The binder covers a surface of the enamine deaminase RidA, a YjgF/YER057c/UK114 family protein from Actinomycetota. This surface is made of two proline-containing loops, a few nearby strand and loop residues, and one face of a helix. The binder, a 94-residue minibinder, meets it mainly with its third helix, with support from its second.

Target sequence: MSDWVSFRPPGTPHPFALAIASDQAVFVSGLSGHDPETGELPDDIPAQARQAMLNLKASLEASGSSLDEIVWFHPYVTKREYALEMDEVIKEFIGEIPPASGALVICDLAFPGMRLEFEAVAVKGARRVAHPANG

Starting binder sequence: SVEDFTEEDVEEFVDELIEYFSEEELRELIEFFEAIVENPPSDAQAYLIRLAFWEILKAKGSDGKGLAKLPPPTSEGDVESARRLAAALRRRLQ

This is the structural model for those sequences.
Amino acid sequence: MSDWVSFRPPGTPHPFALAIASDQAVFVSGLSGHDPETGELPDDIPAQARQAMLNLKASLEASGSSLDEIVWFHPYVTKREYALEMDEVIKEFIGEIPPASGALVICDLAFPGMRLEFEAVAVKGARRVAHPANG
Amino acid sequence: SVEDFTEEDVEEFVDELIEYFSEEELRELIEFFEAIVENPPSDAQAYLIRLAFWEILKAKGSDGKGLAKLPPPTSEGDVESARRLAAALRRRLQ
């Protein structure tokens, strides 16, 4: 049985960890595109998506994992039309062999200006490979 | 940089923490900061901690002006910040 390290700093407003990790996997709660040095949120979709992916990358690395080990990825957006530009940025970071995902969720998000949020699960040692039938 | 993090910057963030956190949360924060000093984070961990505090302060209704004065979120920056913040908070809560 592995211990799962729950990261929830004092003052966190919800009864959830920001991430929980073991030597086997990392579950990352939804991350926005806020800049960690300034707290600012980029105005446009590609910039918000890029910062959110950088924040996700850092969260995984903080727990001993990486973007390459993601097996589940789930985006949330505040408007359906954001998906096309967002997906192009996700592809740049995730690469050609995608993880699994749920359906795109259209919802309100926690802070003014947020247009998207990403959550993910990574399995340590995982490597995404194409199914032989893909050709 | 760490060198640019002045005593005025420390007190500004401490004022922000005291304004938005309960006394119980402030005591938990002291322990949290002391743990950072004893077990220094990696640069990736420092980055994640800073993101968390932005979310926490925004959720509490703060504009984060004090938090913005901290050094960049690196191992060295977080350890130096944590040491000084824990000491200042302890003095305020006496």

All structures and binding changes here come from a computational model that assesses predicted interfaces, and none is measured. Each variant is compared with the parent sequence, the best design up to that point. Mutations are always in the binder, and target residues are labelled as such.

## Variant 1: P72→K

P72→K makes predicted binding no different. The proline lies in a binder loop and only grazes target E37. Lysine could in principle pair with that glutamate, but it stays just as peripheral and forms no salt bridge. The parent sequence is kept.

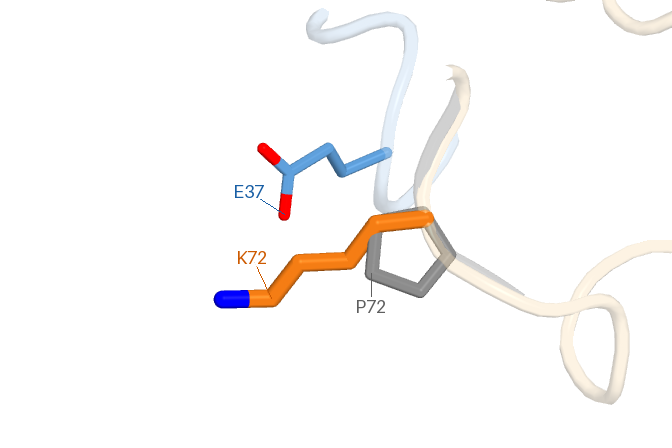
The P72→K mutation beside target E37, with the old side chain in gray, the new one in orange and target residues in blue. In every panel, a dashed line is a polar contact in that particular model; the text goes by what most predictions agree on, which may be fewer bonds.

## Variant 2: R50→H

Grafting R50→H onto the parent sequence leaves its modelled grip on the target unchanged. Histidine rests against target P36 from helix 3, as arginine does. Elsewhere, binder F53 gains contact with target P9 while binder L51 loses target P36. Arginine's length and charge appear dispensable here, but the mutation is not adopted.

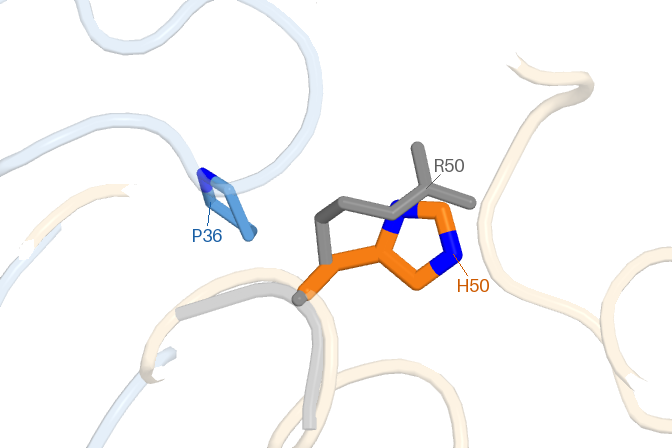
The R50→H mutation with target P36.

## Variant 3: A59→N

In the model, A59→N is a non-event for binding. Both side chains touch target P13 and F111 from the far end of helix 3. The amide seems to fit but finds no hydrogen-bond partner on the target, and alanine stays.

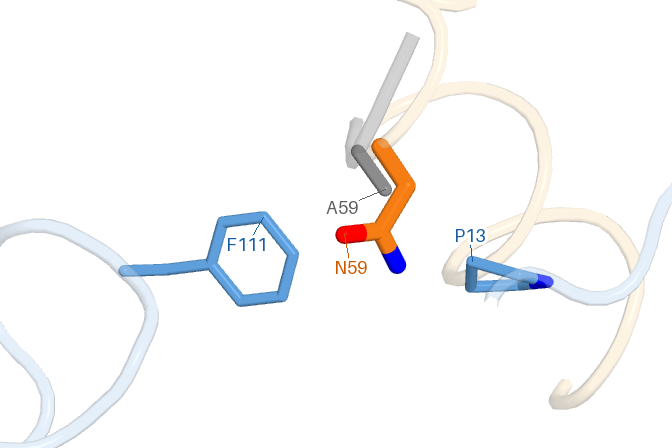
The A59→N mutation with target P13 and F111.

## Variant 4: L51→S and W54→T

With L51→S and W54→T, predicted binding drops. In the parent sequence these helix 3 residues both lie against target P36. Serine keeps that contact but loses target N55. Threonine retains the hydrogen bond to the P36 backbone and touches target H34 and G39, but gives up tryptophan's packing against P36 and T38.

Replacing large hydrophobic side chains with small polar ones probably leaves this loop poorly covered, although the two effects cannot be separated. Both mutations are discarded.

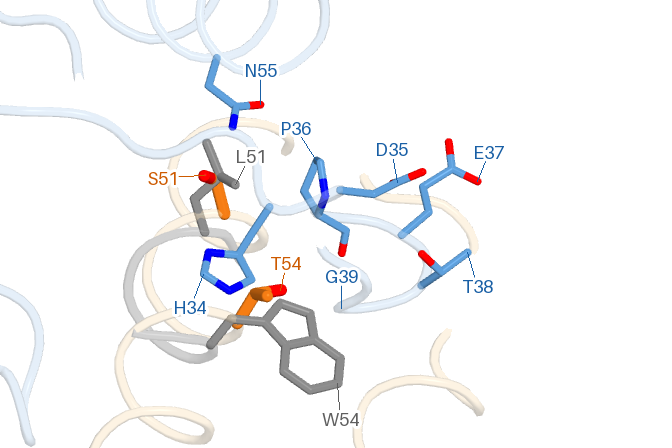
The L51→S and W54→T mutations with target H34 through G39 and N55.

## Variant 5: E25→M and Y47→F

Together, E25→M and Y47→F make no appreciable difference to computed binding. Methionine in helix 2 settles against target P10, which glutamate only skims. Phenylalanine in helix 3 keeps the ring contacts with target P36, N55 and A58 but, lacking a hydroxyl, loses the hydrogen bonds to target Q51 and N55. Either those bonds are worth little or other changes offset their loss. Neither mutation is carried forward.

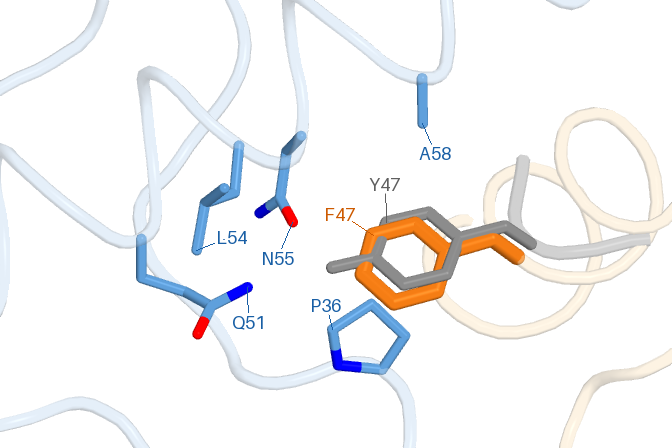
The Y47→F mutation with target P36, Q51, L54, N55 and A58.

## Variant 6: F32→Y and R50→Y

Adding F32→Y and R50→Y to the parent sequence loosens its predicted hold. Binder F32, in helix 2, sits against a nonpolar patch formed by target F7, P9 and P10. Tyrosine keeps the prolines but loses F7, while the new Y50 still meets target P36. A hydroxyl may be awkward in the nonpolar patch, but either mutation could be responsible, and both are set aside.

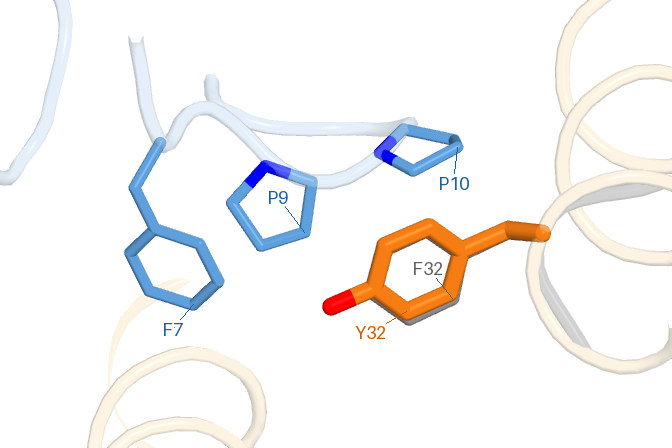
The F32→Y mutation with target F7, P9 and P10.

## Variant 7: A44→W

By the model's account, A44→W is a large loss for binding. Alanine, near the start of helix 3, lies against E61 and A62 of the target helix. With tryptophan, the binder cannot be placed on the target reliably, so there are no new contacts to interpret. A plausible inference is that the helices approach too closely to admit an indole ring. Alanine is retained.

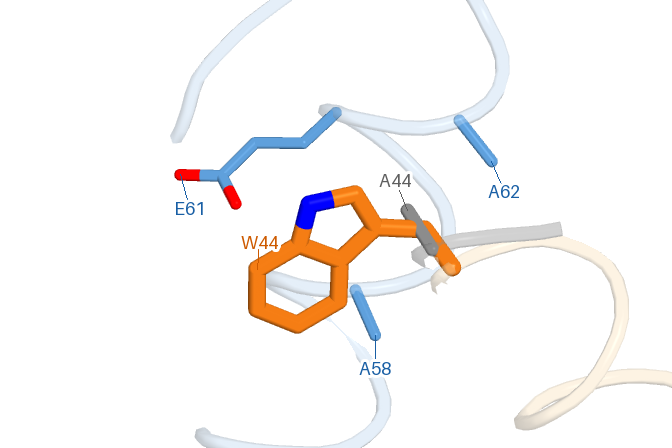
The A44→W mutation with target A58, E61 and A62.

## Variant 8: E28→T and L51→T

When E28→T and L51→T are introduced, modelled binding falls. T28, in helix 2, still touches target P10. T51 only brushes target L31 and P36, whereas leucine fits against P36 and N55. Binder Q45 and Y47 also lose hydrogen bonds to the target helix.

Both variants with a short polar residue at position 51 thus fare worse, which suggests that leucine's reach matters, though each carries a second mutation. The parent sequence stands.

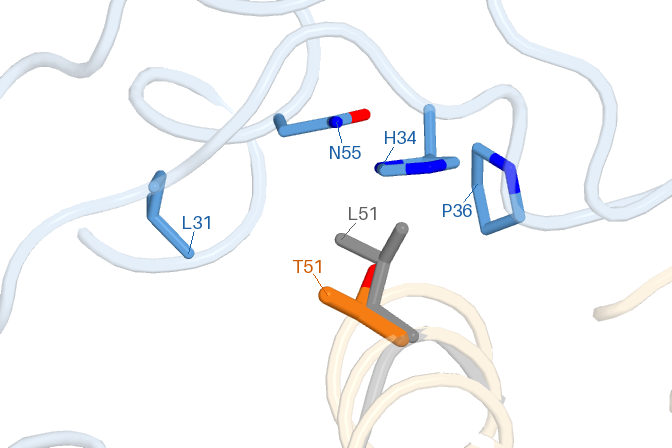
The L51→T mutation with target L31, H34, P36 and N55.

## Variant 9: E28→Y

E28→Y makes predicted binding weaker. Tyrosine lies against target P10 just as glutamate does, so the contacts do not explain the loss. Aromatic rings often pair well with proline, but that rule of thumb does not pay off here, and glutamate stays.

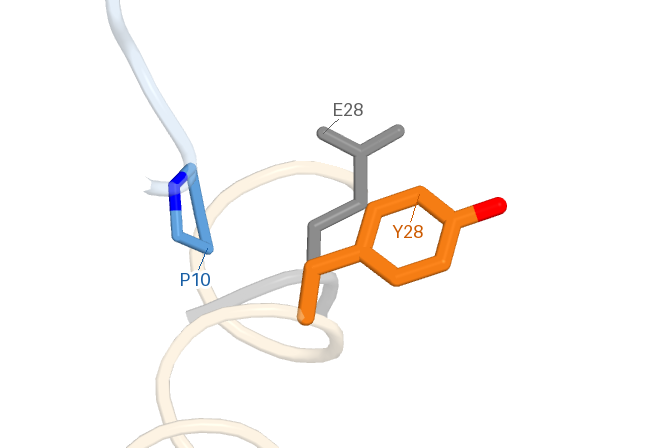
The E28→Y mutation with target P10.

## Variant 10: F32→N

Placing F32→N in the parent sequence slackens its computed grip. Asparagine loses target F7 and P9 and scarcely reaches P10. Nearby contacts reshuffle, with binder I49 leaving target F7 and binder A52 moving onto it. This lone mutation suggests that the patch needs a large nonpolar partner, consistent with the earlier loss of the F7 contact by tyrosine. Phenylalanine is kept.

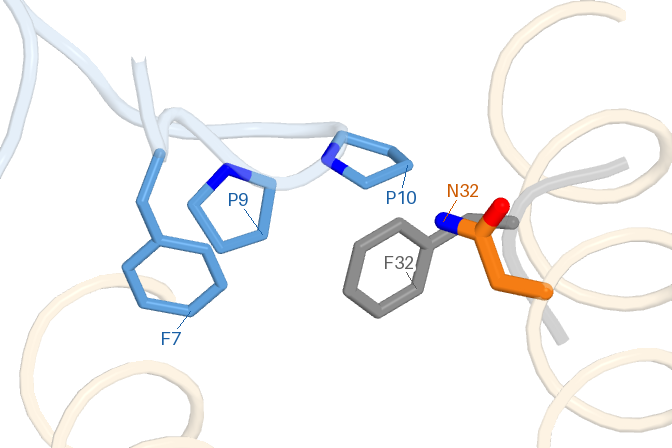
The F32→N mutation with target F7, P9 and P10.

## Variant 11: R50→Y and K58→Q

The pair R50→Y and K58→Q is a predicted loss for binding. Y50 again preserves the contact with target P36. In helix 3, K58 lies along target H34, G39 and F111 and hydrogen-bonds to the G39 backbone. The shorter glutamine gives up G39 and bonds to H34 instead.

Both variants containing R50→Y do worse, which casts suspicion on it, but it is never tested alone. Neither mutation is retained.

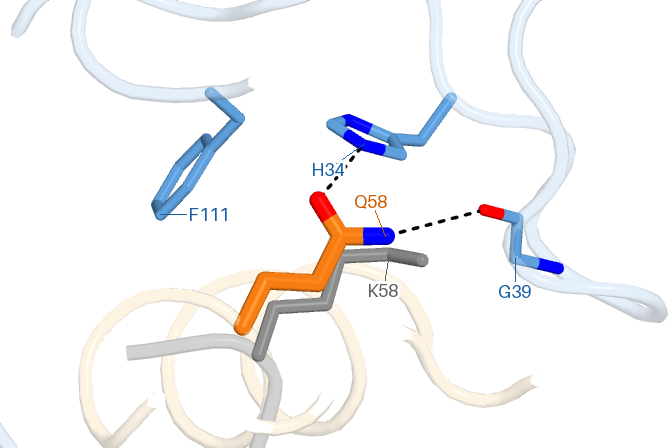
The K58→Q mutation with target H34, G39 and F111.

## Variant 12: F21→Y

With F21→Y, binding holds steady in the model. From a binder loop, either ring rests on target G11. The added hydroxyl makes no hydrogen bond to the target and seems simply to be tolerated. The parent sequence is unchanged.

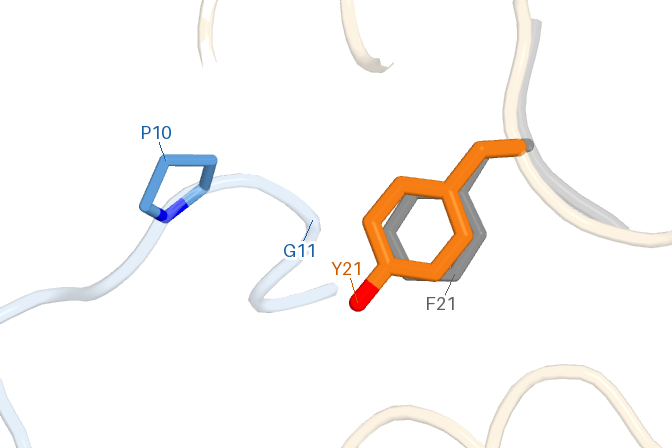
The F21→Y mutation with target P10 and G11.

## Variant 13: A44→M

A44→M weakens computed binding. Methionine keeps target E61 and A62 and also reaches target A58, but neighbouring binder Q45 loses its hydrogen bond to the A62 backbone. Extra contact does not necessarily mean a better fit. Taken with the tryptophan result, this points to limited room, with flexible methionine being less disruptive than a rigid ring. Alanine remains.

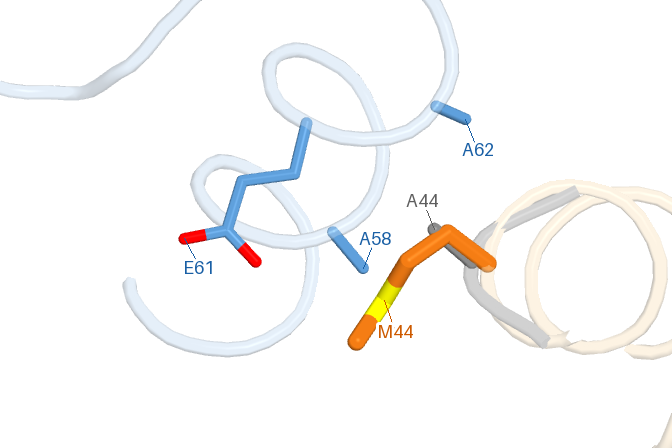
The A44→M mutation with target A58, E61 and A62.

## Variant 14: K58→H

Grafting K58→H onto the parent sequence leaves its predicted hold about the same. Histidine keeps only target F111, giving up H34, G39 and the backbone hydrogen bond. Those lysine contacts therefore seem to count for little, and the lost G39 bond is an unlikely explanation for variant 11. Lysine stays.

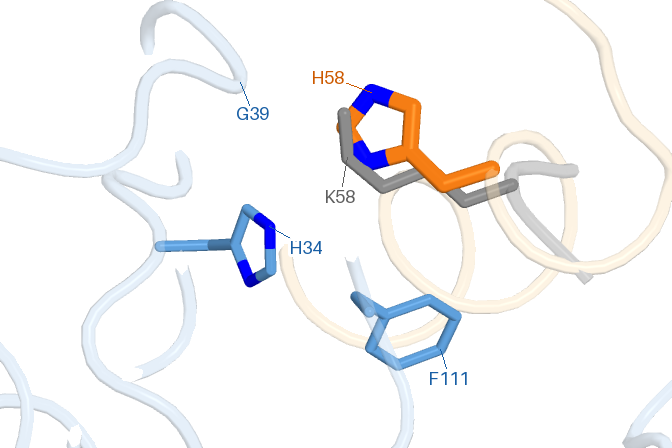
The K58→H mutation with target H34, G39 and F111.

## Variant 15: Y47→R and P72→K

In the model, the combination of Y47→R and P72→K is a gain for binding. Arginine abandons tyrosine's contacts with target P36, Q51, N55 and A58 and forms a salt bridge with target E37. K72 now lies against the same glutamate. Elsewhere, binder A44 reaches target A58, binder L51 reaches target H34, and binder E55 hydrogen-bonds to target S32, while binder Q45 loses its bond to the target A62 backbone.

Positive charge beside an acidic residue is a reasonable explanation. Because P72→K alone is neutral, arginine appears necessary for the gain, though lysine may help in its presence. This variant, with both mutations, becomes the parent sequence.

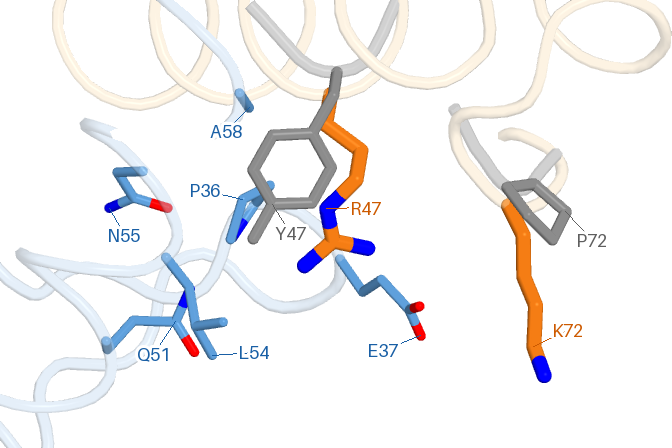
The Y47→R and P72→K mutations with target P36, E37, Q51, L54, N55 and A58.

## Variant 16: W54→S

With W54→S, predicted binding declines. Tryptophan spreads across target P36, T38 and G39 and hydrogen-bonds to the P36 backbone. Serine loses that bond and keeps only a glancing contact with G39. Threonine in variant 4 keeps the bond, yet that variant also does worse, so the broad ring surface is probably a large part of tryptophan's value. W54 is kept.

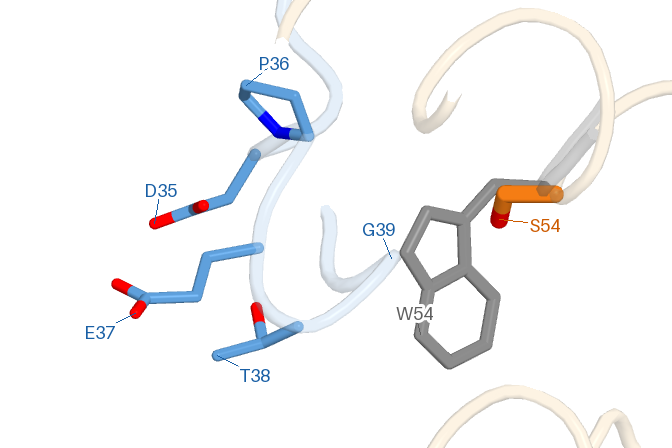
The W54→S mutation with target D35 through G39.

## Variant 17: E25→F and L48→K

E25→F and L48→K together make modelled binding much weaker. F25 makes fuller contact with target P10 and G11 than glutamate does. K48, in helix 3, lies against target F7 and S59 as leucine does, but binder F32 loses F7 and binder E55 loses its bond to target S32.

The likelier culprit is lysine, which brings a charge into a hydrophobic contact without a salt bridge to compensate. It is not tested alone, however, and both mutations are dropped.

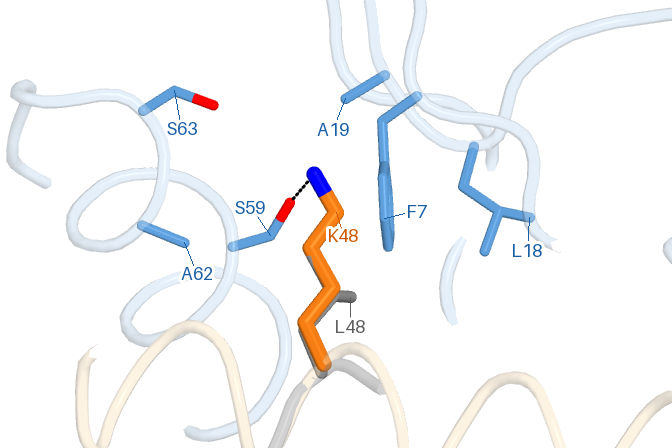
The L48→K mutation with target F7, L18, A19, S59, A62 and S63.

## Variant 18: E55→Y

Adding E55→Y to the parent sequence improves its predicted grip. Glutamate, in the middle of helix 3, touches target F111 and hydrogen-bonds to target S32. Tyrosine lies against target L18, S32 and F111 and bonds to both the side chain and backbone of S32. Binder Q45 regains its bond to the target A62 backbone, and binder A52 and F53 meet target P9.

The site offers nonpolar walls and a polar anchor, which plausibly suits a ring tipped with a hydroxyl better than a carboxylate. The mutation is carried forward.

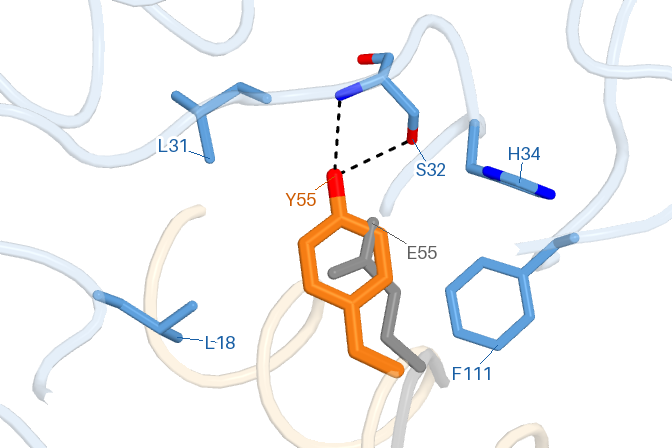
The E55→Y mutation with target L18, L31, S32, H34 and F111.

## What the target favors

The best design carries Y47→R, E55→Y and P72→K. It is predicted to bind far better than the starting design, and its interface is modelled with confidence.

Final binder sequence: SVEDFTEEDVEEFVDELIEYFSEEELRELIEFFEAIVENPPSDAQARLIRLAFWYILKAKGSDGKGLAKLPKPTSEGDVESARRLAAALRRRLQ

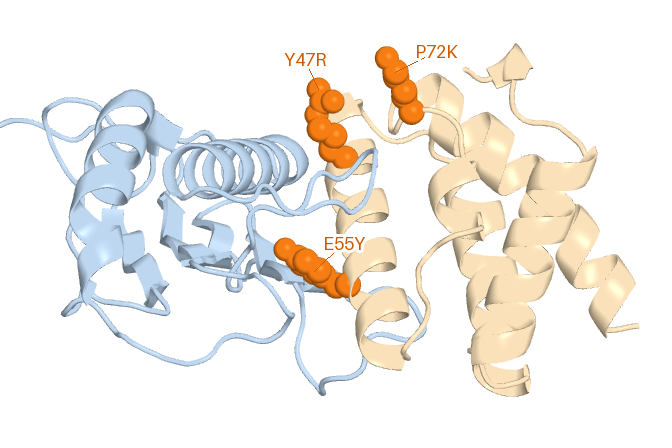
The final complex, with the target in pale blue, the binder in pale orange and the side chains that differ from the start as orange spheres.

The predictions favor an interface carried by helix 3, with large side chains where the target has surface to cover. Binder Y55 supplies a ring and hydroxyl for target L18, S32 and F111, and binder W54 covers the target P36 loop. From helix 2, binder F32 covers target F7, P9 and P10. Leucines at binder positions 48 and 51 also look worth keeping, although that evidence comes from paired mutations.

Basic residues at binder positions 47 and 72 are favored together. K72 still touches target E37 in the final model, but the R47 salt bridge is no longer seen, so that explanation remains tentative. Binder positions 21, 50, 58 and 59 each accept a substitution without predicted benefit.

The predictions argue against bulk at binder position 44, where alanine suits the target helix, against small polar residues at 32 and 54, and against tyrosine at 28. Less certainly, they disfavor short polar residues at 51, lysine at 48, and tyrosine at 32 or 50.